User: The target is a type II toxin-antitoxin system RelE/ParE family toxin from Robertmurraya: MEKILKQTEKKNKHLYSELIKKRQEIVNDPLIGTKLKGDLKEFRSLDFKFKGHELRICYAYYQEDNHVVFLYAGTRENFYDEVKRYVNR

The starting nanobody is: QVQLQESGGGLVQAGGSLRLSCAASGGISGLGAVAWFRQAPGKAREFAAGILSFRSITDYEDSVKGRFTISRDNAKNTMYLQMNSLKPEDTAVYYCAADPFARLGGQTDPNNYFYWGKGTQVTVSS

Here is the predicted structure of the unmutated complex.
Amino acid sequence: MEKILKQTEKKNKHLYSELIKKRQEIVNDPLIGTKLKGDLKEFRSLDFKFKGHELRICYAYYQEDNHVVFLYAGTRENFYDEVKRYVNR
Amino acid sequence: QVQLQESGGGLVQAGGSLRLSCAASGGISGLGAVAWFRQAPGKAREFAAGILSFRSITDYEDSVKGRFTISRDNAKNTMYLQMNSLKPEDTAVYYCAADPFARLGGQTDPNNYFYWGKGTQVTVSS
Repeated sequence: MEKILKQTEKKNKHLYSELIKKRQEIVNDPLIGTKLKGDLKEFRSLDFKFKGHELRICYAYYQEDNHVVFLYAGTRENFYDEVKRYVNR
Repeated sequence: QVQLQESGGGLVQAGGSLRLSCAASGGISGLGAVAWFRQAPGKAREFAAGILSFRSITDYEDSVKGRFTISRDNAKNTMYLQMNSLKPEDTAVYYCAADPFARLGGQTDPNNYFYWGKGTQVTVSS
């Protein structure tokens, strides 16, 4: 959830630090995330748990130039509804 | 770990132009979102312009649309704000901000950016 990420950045940096750590893992091995389906088939997600939070990072990987583009970091809840509307802009 | 350094600020006559630069360095490649915020004396820090890595989607505060252009040079890890037709009301400290992720639905919220530069002063005289 966006509220959890904002509050953690100000008062508890452990959650944000874990997101940054997972981001680096994706940069080092972009195929680690699971390909999404349907309208989101361009993207991958890496799902994980940390200190009771169920988190997801969504990214695109362009293999031709080994380029990763990050779209979302937050909770798994409502991910598809939020991301679908945004990426169709 | 990511360090942002602004440059290009200064004093300019109304109607003039400035180009701000924001150099990014550190251990994070491929920042998800970059934005410029500005803060006039006695006012809250306000969004001016932003760009997302995803499809290079840009957004502008209404009062700067058509006058300001945000861009990026990925090879140099540098983002730019071209400011044309400057007005005295544009006088502010301009801050570069960045986040490793695109914060969907919150591009204009300063709380969605983890990394911040120290700011560069822009003064537009009448």

Where does it sit?

Model: Its CDR3 lies against the target's helical Tyr16, Ile20 and Arg23 and strand residues Phe70 and Leu71. CDR2 reaches the target's Phe43, Val69, Tyr86 and Val87. Numbering is sequential along each chain. All structures and binding outcomes here are computed, not measured. Each trial mutates the parent, the best binder so far.

User: Does predicted binding get better or worse with S53Y and I57F, both in CDR2?

Model: Much worse. The binder's Ser53 and Ile57 only graze the target's Val69 and Arg89, respectively. With two aromatic rings in their place, no reliable pose emerges, and neither mutation can be singled out.

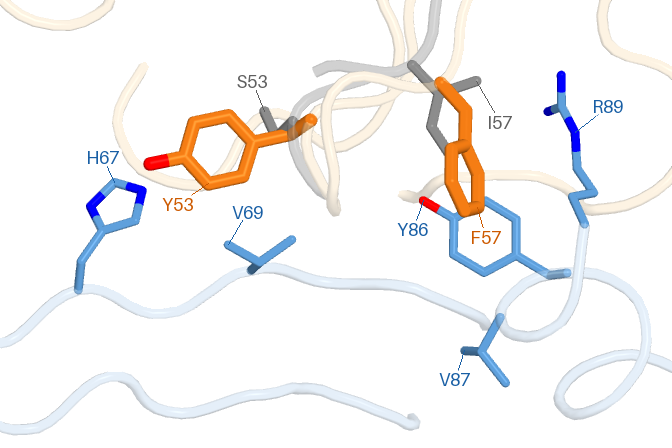
S53Y and I57F near the target's His67, Val69, Tyr86, Val87 and Arg89, with old side chains gray, new ones orange and target residues blue. These views use one predicted model apiece and draw its polar contacts as dashes; a bond that most other predictions lack is treated as absent in the text.

User: Is R103N, in CDR3, predicted to strengthen or weaken binding?

Model: To strengthen it, so it enters the parent. Arginine brushes the target's Leu5 and Tyr16, while asparagine brushes Leu71. Such faint contacts explain little, though shedding a positive charge near a lysine-rich helix may help.

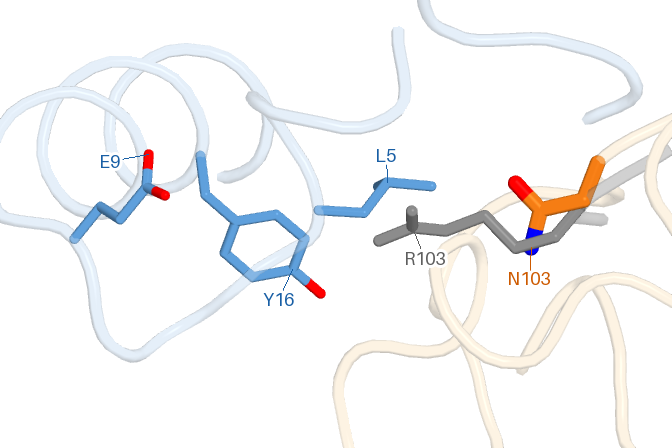
R103N with the target's Leu5, Glu9 and Tyr16.

User: True or false: S53Y alone would outperform this parent.

Model: False, it is predicted to underperform. Where serine skims the target's Val69, tyrosine packs against Val69 and His67 and hydrogen-bonds to His67. However, the binder's Pro100 loses its backbone hydrogen bond to the target's Arg23, so the ring may disturb the fit elsewhere.

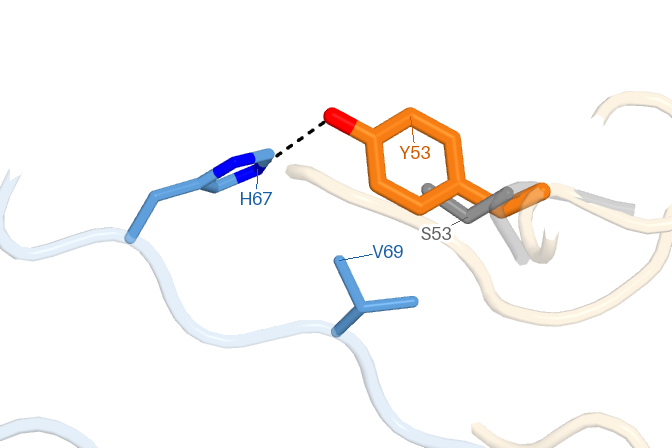
S53Y with the target's His67 and Val69.

User: Does binding get better or worse with R55T, in CDR2?

Model: Much worse, by prediction. The binder's Arg55 forms a salt bridge with the target's Glu42. Threonine is short and uncharged, and the variant has no dependable pose, suggesting that the charge pair anchors CDR2.

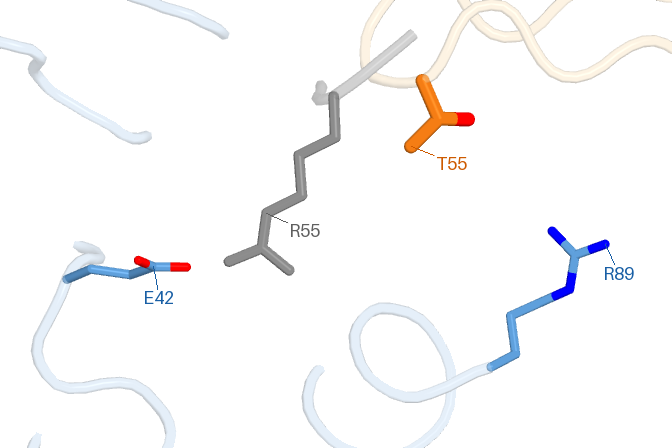
R55T with the target's Glu42 and Arg89.

User: Is D109L, in CDR3, expected to strengthen or weaken binding?

Model: To weaken it. Neither aspartate nor leucine keeps steady contact with the target, so the contacts leave this unexplained.

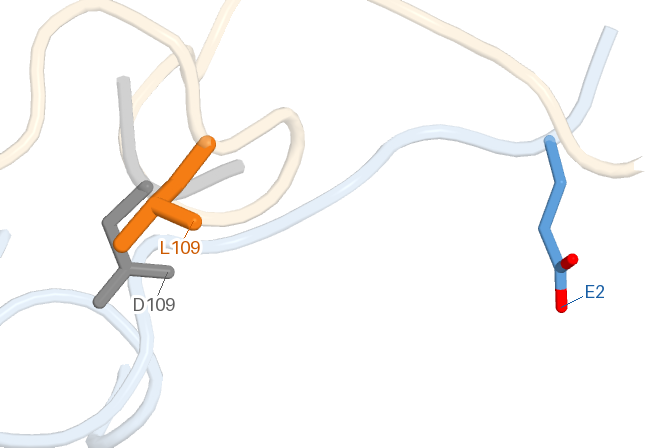
D109L with the target's Glu2.

User: True or false: P100L with F114Y, both in CDR3, would beat the parent.

Model: True in the predictions, and both carry forward. Leucine keeps proline's packing against the target's Tyr16, Ile20 and Arg23, but the backbone hydrogen bond switches from Arg23 to Tyr16. At binder position 114, the ring stays on the target's Tyr16 and trades Leu5 and Gln7 for Lys10. The binder's Asp99 also gains packing on Tyr16, and its Asn103 pairs backbones with the target's Leu71. Neither mutation can take sole credit.

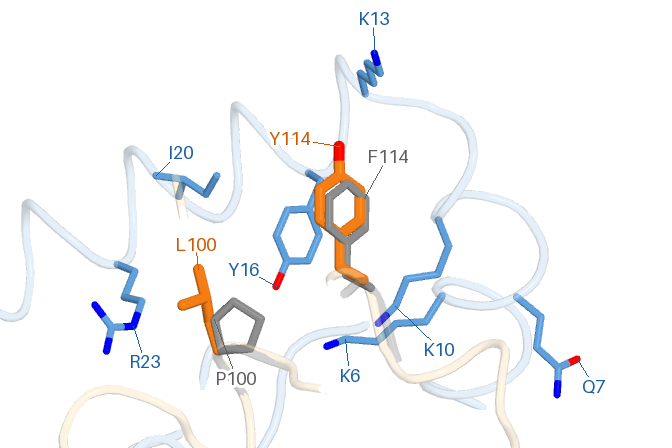
P100L and F114Y with target residues including Lys10, Tyr16, Ile20 and Arg23.

User: Is predicted binding better or worse with F54Q in CDR2 plus D99T in CDR3?

Model: Far worse. The binder's Phe54 rests on the target's hydrophobic Phe43, Val69 and Leu71, while its Asp99 forms a salt bridge with Lys10 and a hydrogen bond with Tyr16. Removing both ring and charge leaves no trustworthy pose, and either loss could be responsible.

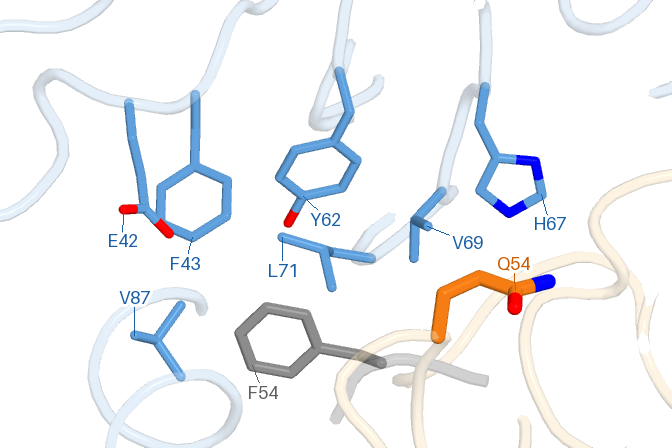
F54Q with target residues including Phe43, Val69, Leu71 and Val87.

User: Does N111D, in CDR3, strengthen or weaken binding?

Model: Neither; predicted binding stays about the same, and the parent stands. Asparagine only skims the target's Lys6 and Lys10, and aspartate finds no lasting partner despite its negative charge.

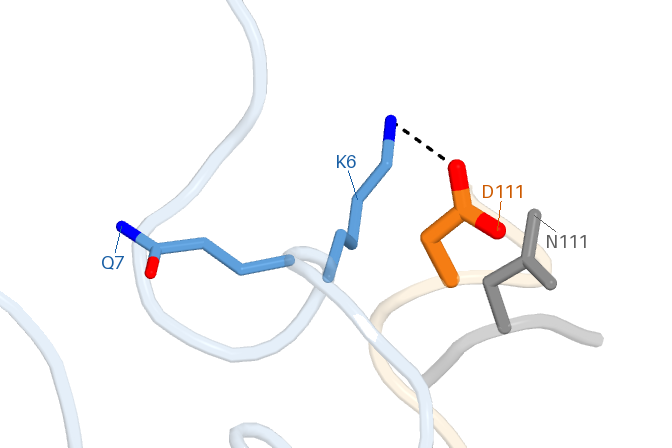
N111D with the target's Lys6 and Gln7.

User: True or false: L100I would outperform the parent.

Model: False, it is predicted to fall far behind. Isoleucine keeps leucine's contacts with the target's Tyr16, Ile20 and Arg23. Yet the binder's Phe101 loses Arg23, and its Asn103 loses the backbone bond to Leu71. Branching closer to the backbone may distort the loop.

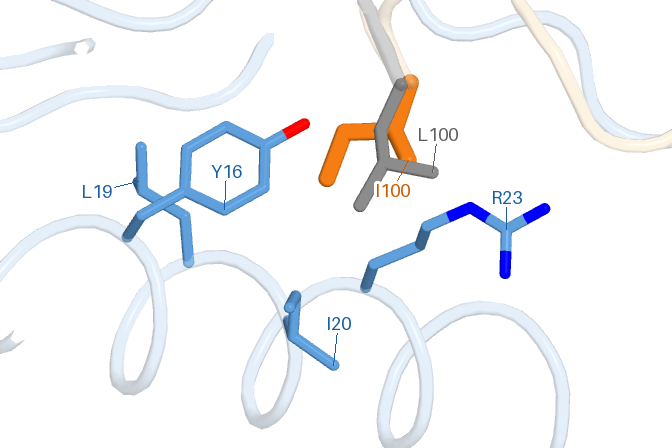
L100I with the target's Tyr16, Leu19, Ile20 and Arg23.

User: Does binding get better or worse with D99Q?

Model: Much worse, as modelled. Glutamine loses aspartate's hold on the target's Lys10 and Tyr16, and the pose shifts. The binder's Leu52 and Ala102 gain packing on the target's Tyr86, but its Leu100 and Ala102 lose backbone bonds to Tyr16 and Phe70. The short, charged side chain apparently holds CDR3 in position.

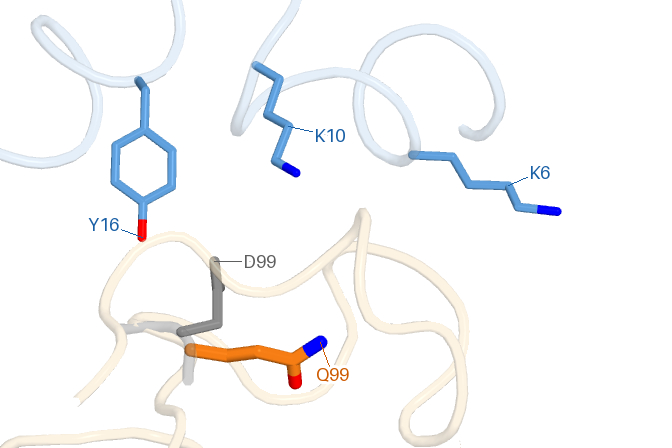
D99Q with the target's Lys6, Lys10 and Tyr16.

User: Is L52V, in CDR2, predicted to strengthen or weaken binding?

Model: To strengthen it, and it joins the parent. Leucine has no steady contact here, and valine just brushes the target's Tyr86. The binder's Asp59 gains a hydrogen bond to Tyr86 and a salt bridge to Arg89, and its Gln107 packs against Tyr86, although its Leu104 leaves Val83. The smaller side chain may let its neighbors settle closer.

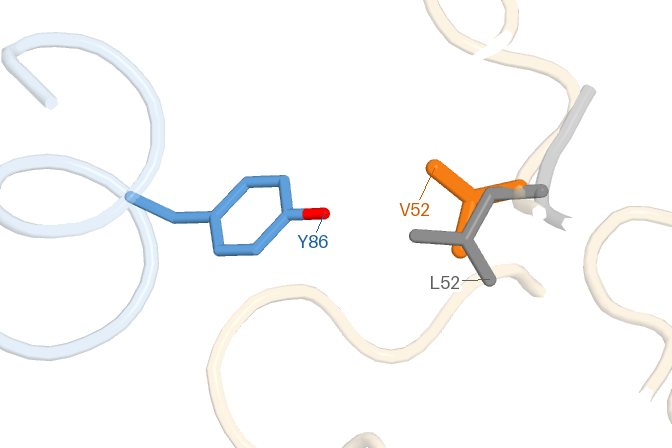
L52V with the target's Tyr86.

User: True or false: N111D would outperform this new parent.

Model: False, they are predicted to roughly tie, so asparagine stays. It now hydrogen-bonds to the target's Lys11, whereas aspartate only grazes Gln7 and Lys10. That bond seems dispensable.

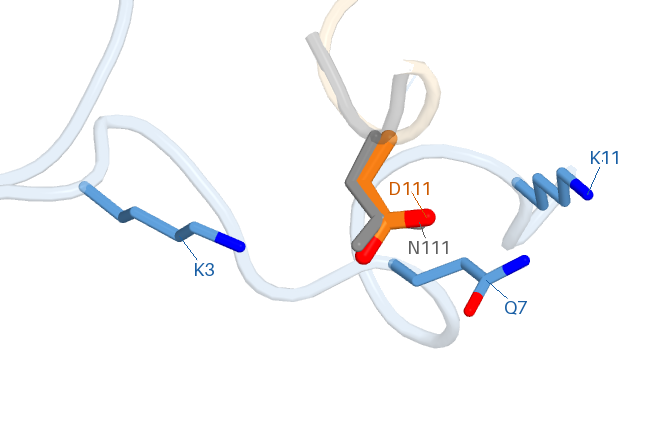
N111D with the target's Lys3, Gln7 and Lys11.

User: Does predicted binding get better or worse with N103P?

Model: Far worse. The binder's Asn103 now hydrogen-bonds to the target's Lys10 and the backbones of Leu71 and Ala73. Proline, lacking a backbone NH and a polar side chain, instead makes a backbone bond to Tyr86. The binder's Ala102 picks up Leu71, but its Phe54, Asp59 and Leu100 lose the target's Val69, Tyr86 and Ile20, respectively, suggesting a broadly disturbed fit.

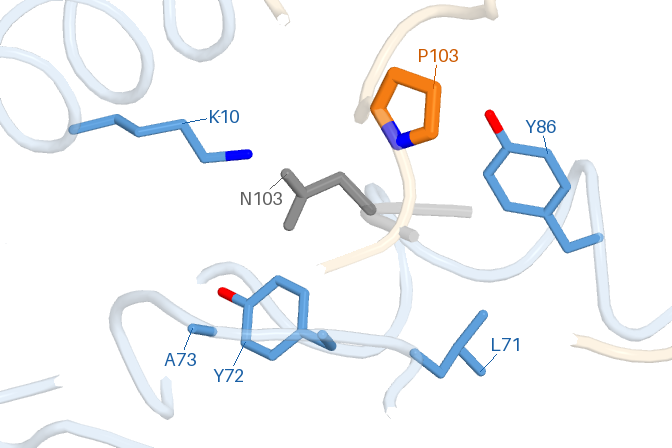
N103P with the target's Lys10, Leu71, Tyr72, Ala73 and Tyr86.

User: Is S56G, in CDR2, expected to strengthen or weaken binding?

Model: Neither; it is about level, and serine stays. Neither residue touches the target steadily, which may explain the tolerance.

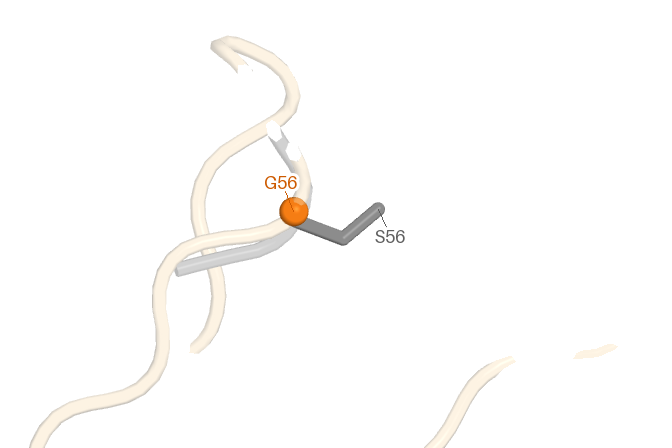
S56G, with no target residue close enough to draw.

User: True or false: A33S in CDR1, together with N111D, would beat the parent.

Model: False, predicted binding is far weaker. Binder position 33 has no steady target contact either way, and position 111 loses its bond to the target's Lys11. The binder's Asp59 also lets go of Tyr86 and Arg89, and its Phe101 of Arg23. Since N111D alone ties with this parent, suspicion falls on A33S or the combination.

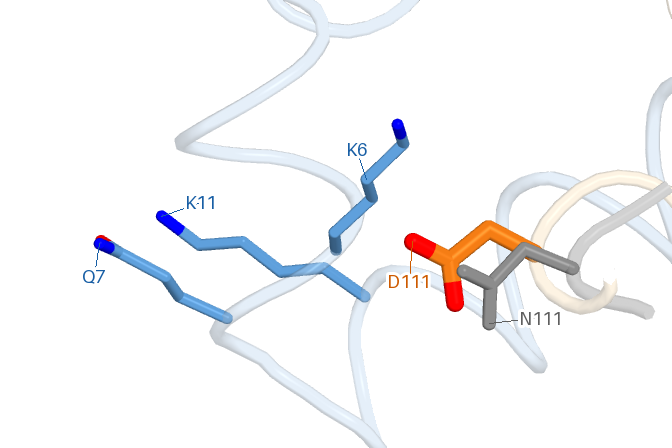
N111D with the target's Lys6, Gln7 and Lys11.

User: Does binding get better or worse with N103L?

Model: Much worse, by prediction. Leucine loses asparagine's hydrogen bonds and merely grazes the target's Leu71. The binder's Phe54 loses Val87, and its Ile57 and Asp59 lose Tyr86. Taken with arginine and proline, this suggests position 103 needs a compact polar side chain.

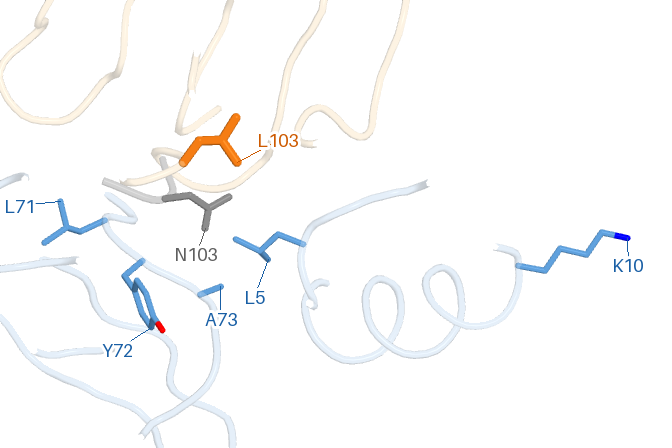
N103L with the target's Leu5, Lys10, Leu71, Tyr72 and Ala73.

User: Which design comes out best?

Model: The one carrying L52V, P100L, R103N and F114Y, which has a confidently modelled interface and is predicted to bind far better than the start: QVQLQESGGGLVQAGGSLRLSCAASGGISGLGAVAWFRQAPGKAREFAAGIVSFRSITDYEDSVKGRFTISRDNAKNTMYLQMNSLKPEDTAVYYCAADLFANLGGQTDPNNYYYWGKGTQVTVSS

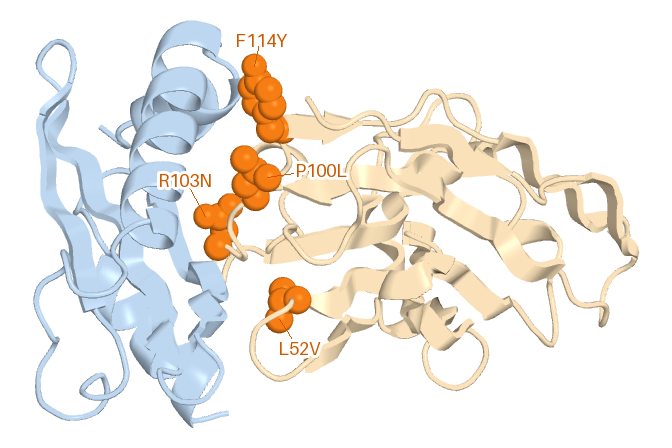
The final complex, with the target pale blue, the binder pale orange and the changed side chains as orange spheres.

User: What does this target want from a binder?

Model: In CDR3, the predictions favor aspartate at 99 for the target's Lys10 and Tyr16, leucine at 100 against its helix, and asparagine at 103 to hydrogen-bond along its strand, where binder residues 102 to 104 pair backbones with Phe70 and Leu71. The binder's Phe101 spans the target's helix and strands, though it is never varied, and its Tyr114 and Tyr115 lie against Tyr16.

In CDR2, they favor a compact valine at 52, an aromatic ring at 54 on the target's hydrophobic patch, arginine at 55 for its Glu42, and aspartate at 59 for its Tyr86 and Arg89.

Binder positions 56 and 111 tolerate the swaps tried. The predictions argue against tyrosine at 53, isoleucine at 100, proline or leucine at 103, leucine at 109, and removing the charge at 55 or 99.